# Mutating a nanobody against 4-hydroxy-2-oxoglutarate aldolase

The target is 4-hydroxy-2-oxoglutarate aldolase from Planctomycetota.

Target sequence: MKRQSLAHRPKQQVIDELHQEGVVAVVRANEAETVLDTVSALIAGGLRTIEITLTTPGAIELIQELAGRYSREEILLGAGTVLESDEAEAAITAGAEFLISPSIEIDVINVCRKQGIAAIPGAYTPTEIRTAVKAGADIVKVFPASIGGATYLRDLAGPLPNVPLLPSGSVSFETVGDFFSAGAFAVAVGSLLVDKKLMREGNFDAISERTKQFMTHVASVRRK

Starting nanobody, numbered sequentially rather than by an antibody scheme: QVQLVESGGGLVQAGGSLTLSCVASGRIFKGYAMGWFRQAPGKEREFVAAILPIGGYTNYADSVKGRFTISRDDAKNTVYLQMNSLKPEETAVYYCAAFDLDDFDTSPDGVDYWGQGTQVTVSS

Predicted starting complex, target first:
């Protein structure tokens, strides 16, 4: 029952699987108790690309638990809000295969490059996005996407056509088609699926059902 | 354990000014949107203002635009709310809040951490 650090997928495979699924669930919680049930509900709903934010209490231990509980085919597991190199190393050791930061964190990107892990820093302007790519970003999180929406993403794609962009913020049933039409590589979804009210109520079946509906919708809008 | 500490509340005359402060832990300060909500007697908590950790992007409730300014001091892990031209109806408990960056949800249900609140009383 050894955890296989050498069994990490090649980085390009992780990037391709992120693109194929097209959705990253951002799991942020005030208490660790509901995280495992929430992830189980997301997976039951057909979404296996999971980001555990390091602002969640016990996040490293939760990543390790999830990596032990699910096979690589069942979960594509990453860490979010990664700000420091030692946090990056701990998350990778725990089983994360991609790391997301809200900002360009050079030391985190360097750890990712050294260990063959996908690096996904946050940026907003063309200059910041180019800086992230030059530093070794594999995908750039466009954050906060809520300000400019899909129109802004489309405007970025003109001068930056080969940069994989992952908008985060204001992604919904209504907007997700527009983001993919604008060229999104994938989208990040938080409270739409990781619904704090449903978590507090223990209504994980509703999380699963909403996830199924959303993933069906995403598949539909991407087939165009 | 409380991770957000407000200060600066008090009594002020209508038309006056007041500055609220909120000190947050470094992880909360870097990882969340920081902002303010308020709760007037007999009413629900309502969004006032927010500031993002990166880029300095701000968002304000329509009722306070042009009169309130939110800002941050990264060296002190502190968020400020400068309140100018205060009105009696702005009497409320003001809460520092840390909330989800990915959704930028301004409802109370989107808030992950609340401060204890500080009373602001605007006399007519």

All structures and binding outcomes here are computed predictions, not measurements.

## Trial 1: L52R and D102S

Q: What happens with L52R in the binder's CDR2 and D102S in its CDR3?

A: The pair underperforms the starting design in silico and is dropped. Originally, binder L52 rests on target P144, while binder D102 forms a salt bridge with target K141 and a hydrogen bond with target S168. Losing that acid may hurt, but the mutant cannot be placed reliably, so its contacts offer no explanation.

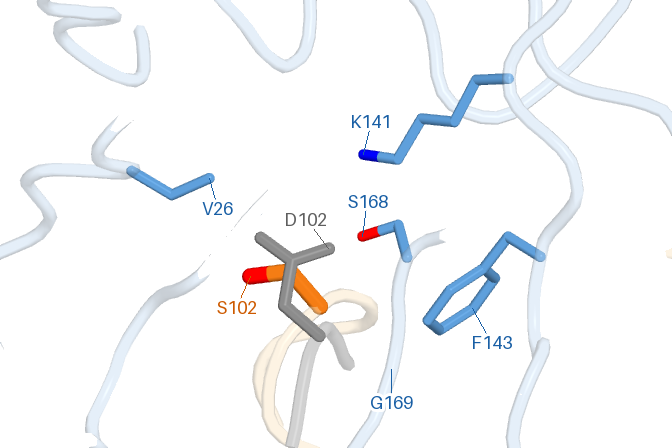
D102S, with the old side chain gray, the new one orange, and target residues including K141 and S168 blue. Only one of the repeated predictions is pictured each time, with dashes for its possible hydrogen bonds; the text follows the consensus of the predictions, so the two can differ.

## Trial 2: Y57F and F104D

Q: How do Y57F in CDR2 and F104D in CDR3 fare?

A: They are predicted to strengthen binding and become the baseline. Binder F57 keeps tyrosine's contacts with target P144 and I147 and adds target Y124. Binder D104 hydrogen-bonds to target S170, where phenylalanine had no lasting partner. Either mutation could account for the gain.

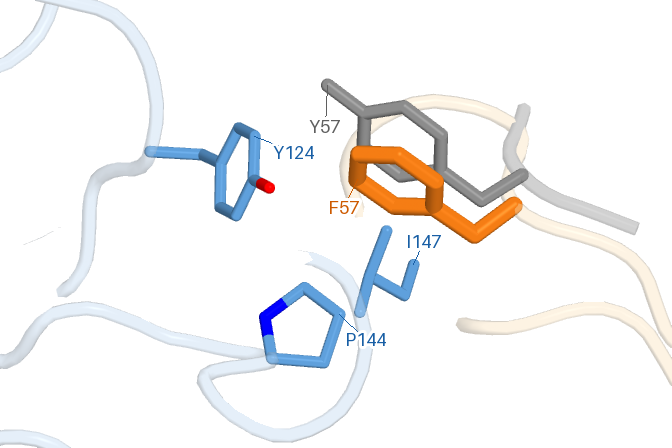
Y57F beside target Y124, P144 and I147.

## Trial 3: F57Y and Y113F

Q: What about the reversal F57Y, together with Y113F in CDR3?

A: This variant underperforms in silico, and the baseline stays. Binder Y57 touches the same residues as phenylalanine, while binder position 113 loses its contact with target N30. That loss may matter, or a hydroxyl at 57 may suit its largely nonpolar surroundings less well.

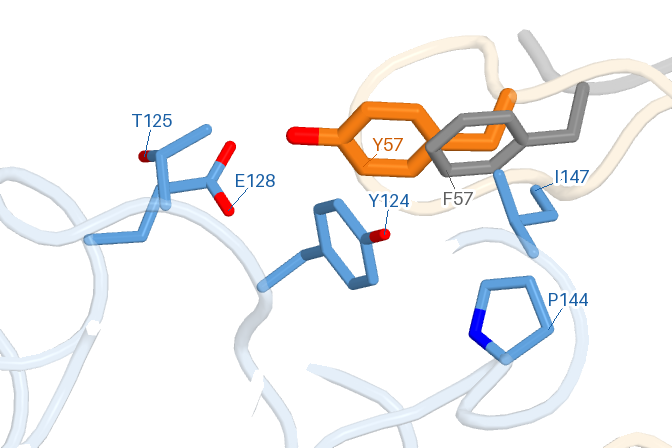
F57Y with target Y124, P144 and I147.

## Trial 4: G110D and D112K

Q: What follows from G110D and D112K, both in CDR3?

A: Predicted binding weakens, so neither is kept. In the baseline, binder D112 pairs with target K196, which binder G110 only grazes. A lysine at 112 could repel that positive charge, though no dependable model of the mutant complex is available to show it.

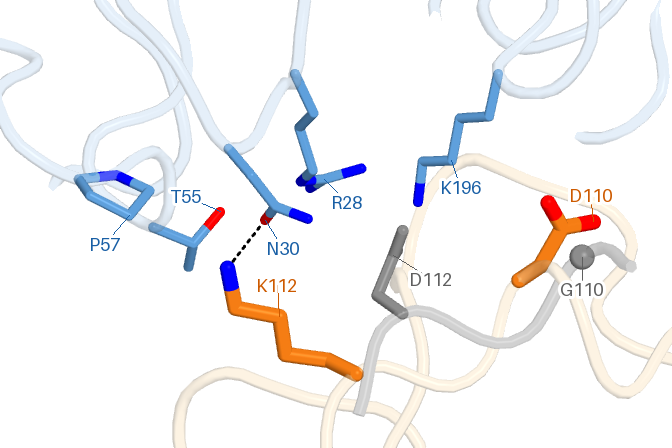
D112K and G110D with target R28, N30 and K196.

## Trial 5: L101P

Q: What does L101P do in CDR3?

A: It outperforms the baseline in silico and is carried forward. Leucine has no consistent contact in the baseline, whereas proline sits against target R28 and F143. Binder D102 also gains a salt bridge to target R28. Proline restricts the backbone and may hold the loop in a shape that fits.

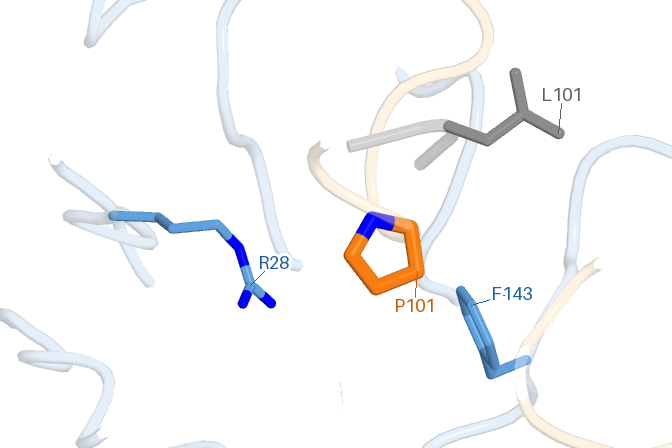
L101P near target R28 and F143, with the old binder superimposed on the new pose.

## Trial 6: K30R and I54V

Q: How does the design respond to K30R in CDR1 and I54V in CDR2?

A: Binding is predicted to strengthen, and both join the baseline. Arginine, like lysine, lies against target L83. The smaller valine keeps target F143 but gives up target P102 and S103. Binder D102 loses its bridge to target R28, yet it and binder D104 gain backbone hydrogen bonds to target S170, so the benefit may be indirect.

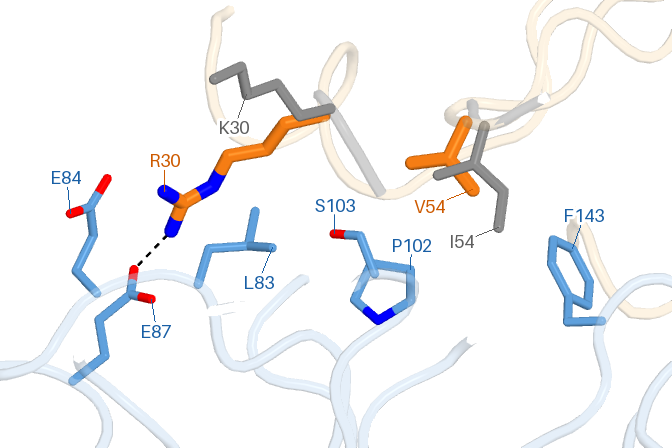
I54V and K30R with target L83, E84, P102, S103 and F143.

## Trial 7: F57L and D109S

Q: What comes of F57L with D109S in CDR3?

A: The pair underperforms by a wide margin in silico and is discarded. Leucine keeps target P144 and I147 but misses target Y124. Serine loses the salt bridge and backbone hydrogen bond that binder D109 makes with target R200. Both losses plausibly contribute.

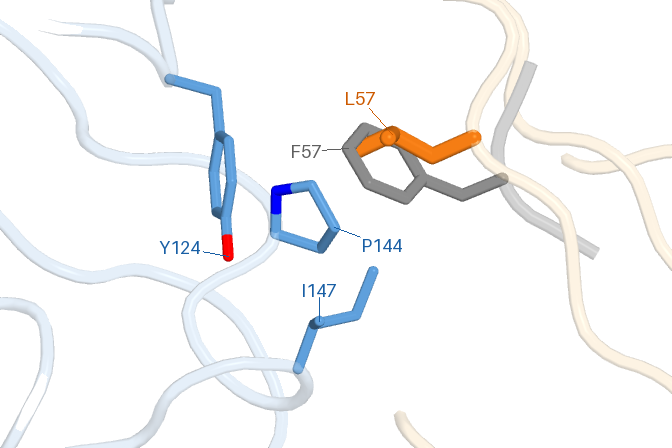
F57L beside target Y124, P144 and I147.

## Trial 8: L52Q and F57L

Q: And if F57L comes with L52Q instead?

A: Predicted binding weakens sharply, leaving the baseline unchanged. Binder L57 again misses target Y124, and polar Q52 retains target P144 but loses target F143. The backbone hydrogen bonds to target S170 also disappear. This patch seems to prefer fuller hydrophobic coverage.

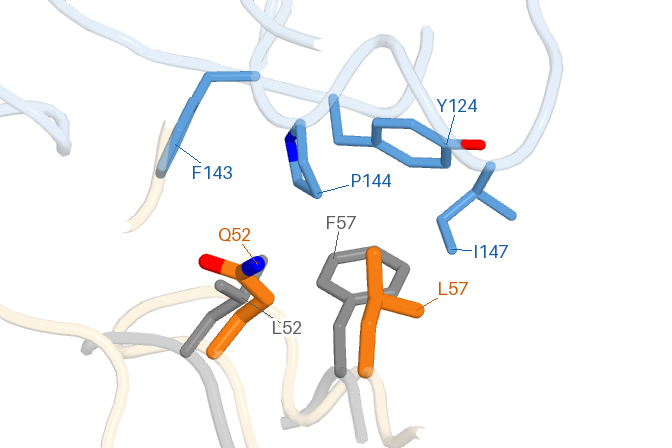
F57L and L52Q with target Y124, F143, P144 and I147.

## Trial 9: D102E and D103G

Q: What is the effect of D102E and D103G in CDR3?

A: Together they underperform in silico and are set aside. Glutamate preserves the bonds to target K141 and S168. Glycine, having no side chain, loses aspartate's hydrogen bond to target S191, and binder D104 lets go of target S170. A loosened loop is one possible cause.

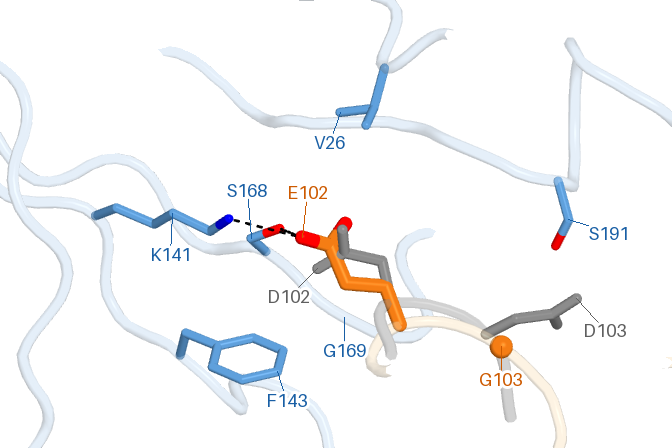
D102E and D103G with target K141, S168 and S191.

## Trial 10: Y32V and D112N

Q: How do Y32V in CDR1 and D112N compare with the baseline?

A: They are predicted to weaken binding and are not adopted. Valine only skims target R28 and T55, where the tyrosine ring fitted closely. Neutral asparagine makes a backbone hydrogen bond to target N30 but cannot replace the salt bridge to target K196.

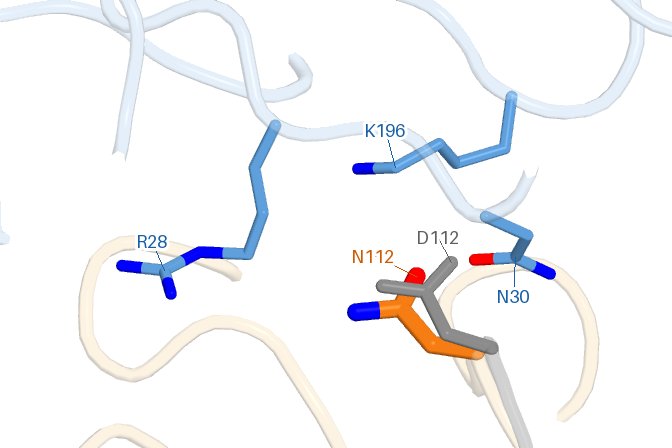
D112N near target R28, N30 and K196.

## Trial 11: D100H and P101Q

Q: What happens when CDR3 takes D100H and P101Q?

A: The design underperforms heavily in silico and is dropped. Histidine engages target R28, T53 and T81, where aspartate made only glancing contacts, and glutamine trades target R28 for target P102. Binder G31 and Y32 lose hold of target R28, while binder D102 ends up near the like-charged target E51. These disruptions probably outweigh the new contacts.

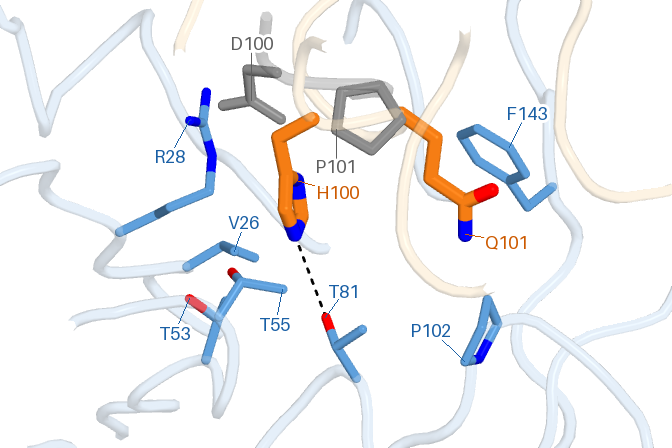
D100H and P101Q with target R28, T53, T81, P102 and F143.

## Trial 12: F57I

Q: What does F57I do on its own?

A: It weakens predicted binding, so phenylalanine stays. Like leucine, isoleucine touches target P144 and I147 but not Y124. This isolated mutation suggests that hydrophobicity alone is not enough and that the aromatic ring's reach matters.

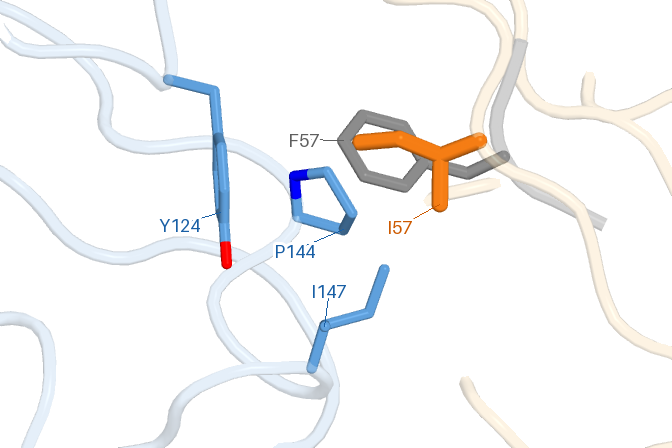
F57I beside target Y124, P144 and I147.

## Trial 13: D102E and G110Q

Q: How does D102E fare alongside G110Q?

A: The pair greatly outperforms the baseline in silico and replaces it. The longer glutamate gives up hydrogen bonds to target S168 and S170, but bridges target R28 as well as K141 and touches target V26. Glutamine hydrogen-bonds to target D195 and the backbone of target K196, where glycine had no stable contact. Since D102E also appears in trial 9, its companion mutation seems to matter, though neither is tested alone.

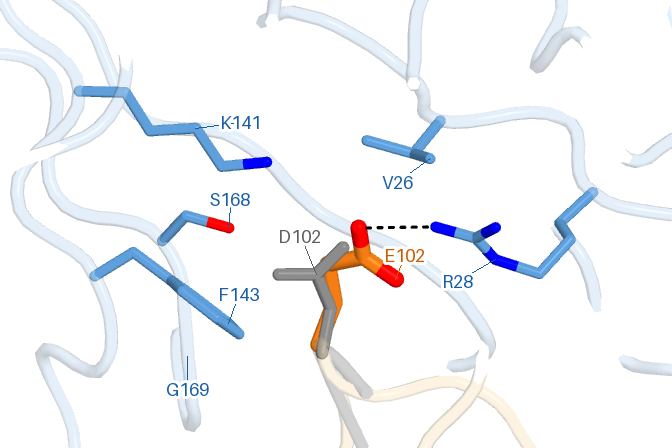
D102E with target V26, R28 and K141.

## Trial 14: Y32M and D103Y

Q: What results from Y32M and D103Y?

A: Binding is predicted to weaken, and the baseline holds. Methionine preserves the contacts with target R28 and T55, but tyrosine at binder position 103 loses the hydrogen bonds to target S191. As in trial 9, this points to a role for the small acid without isolating it.

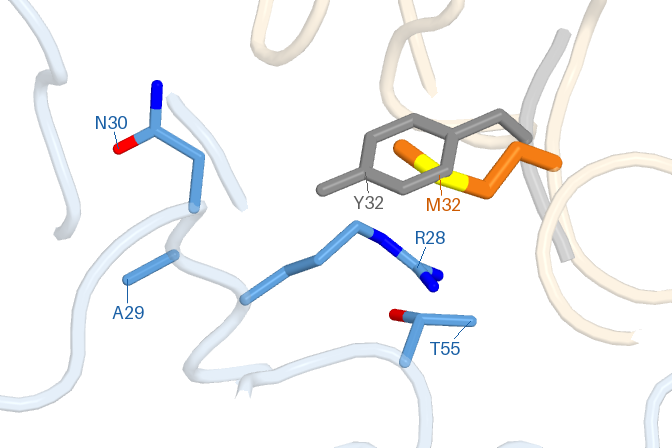
Y32M near target R28 and T55.

## Trial 15: G31Q

Q: What does G31Q change in CDR1?

A: It underperforms in silico, so glycine remains. Glutamine rests against target T55 and T81, but glycine's backbone hydrogen bond to target R28 is gone. Binder E102 loses its bridge to target R28 and nears acidic target E51, and binder D100 loses target K196. A side chain here appears to disturb the charge network.

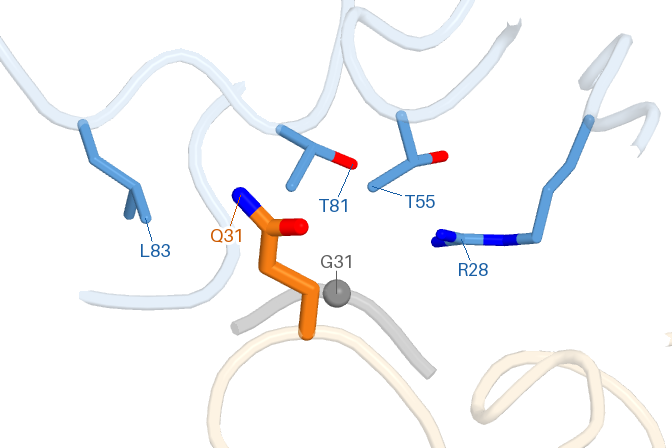
G31Q with target R28, T55 and T81.

## Trial 16: V54P and D109N

Q: Where do V54P and D109N lead?

A: They weaken predicted binding and are left out. Proline still touches target F143, but binder L52 no longer does. Asparagine stays in contact with target K197 and R200, yet lacks the charge for aspartate's salt bridge to K197. Either loss could be responsible.

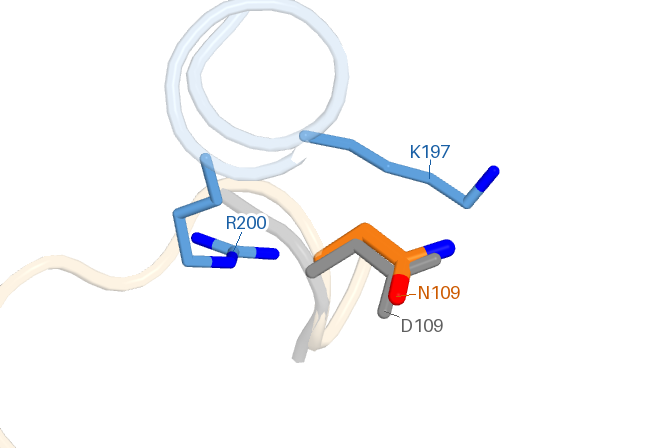
D109N beside target K197 and R200.

## Trial 17: V54G

Q: How does V54G perform alone?

A: It underperforms the baseline in silico, and valine is retained. Without the side chain, binder position 54 loses target F143, as does binder L52. Valine may therefore both cover that ring and support its neighbor.

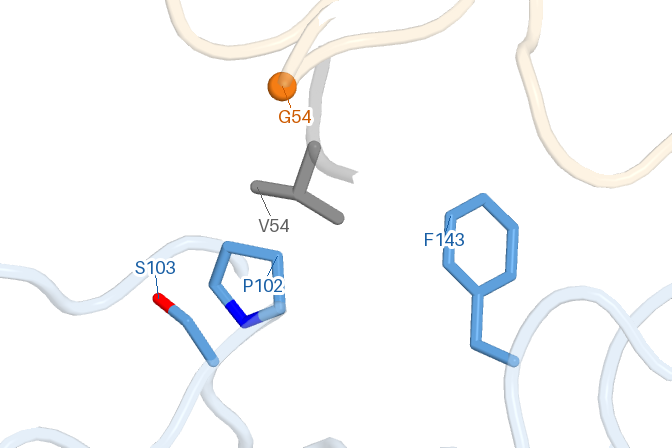
V54G with target P102, S103 and F143.

## The resulting design

The overall best carries K30R, I54V, Y57F, L101P, D102E, F104D and G110Q. It far outperforms the starting design in silico, and its interface is modelled with confidence.

Final sequence: QVQLVESGGGLVQAGGSLTLSCVASGRIFRGYAMGWFRQAPGKEREFVAAILPVGGFTNYADSVKGRFTISRDDAKNTVYLQMNSLKPEETAVYYCAAFDPEDDDTSPDQVDYWGQGTQVTVSS

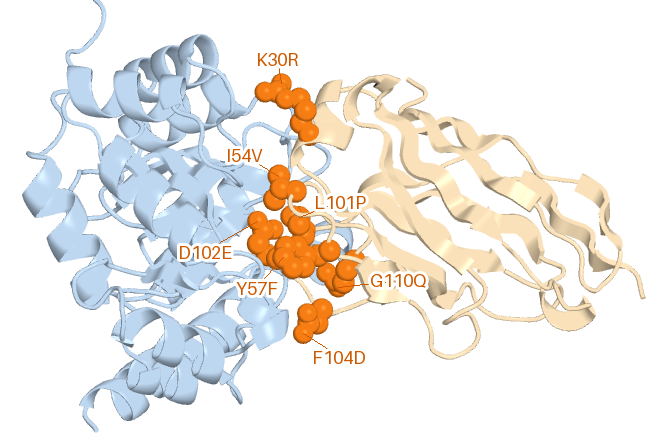
The whole final complex, with the target pale blue, the binder pale orange, and side chains that differ from the start as orange spheres.

## What this target wants from a binder

The predictions favor an acidic CDR3 facing the target's basic residues. Binder D100 pairs with target R28 and K196, binder E102 with target R28 and K141, binder D109 with target K197, and binder D112 with target K196. Hydrogen bonds extend this network, from binder D103, D104 and Q110 to target S191, S170 and D195, respectively.

On the target's Y124, F143, P144 and I147 patch, they favor hydrophobic binder side chains: leucine at 52, valine at 54 and aromatic phenylalanine at 57. Around target R28, they favor binder glycine at 31, tyrosine at 32 and proline at 101.

Single mutations give the clearest evidence, supporting proline at 101 and arguing against glutamine at 31, glycine at 54 and isoleucine at 57. Paired mutations suggest, less firmly, avoiding polar residues at 52 and any loss or reversal of negative charge at 100, 102, 103, 109 or 112.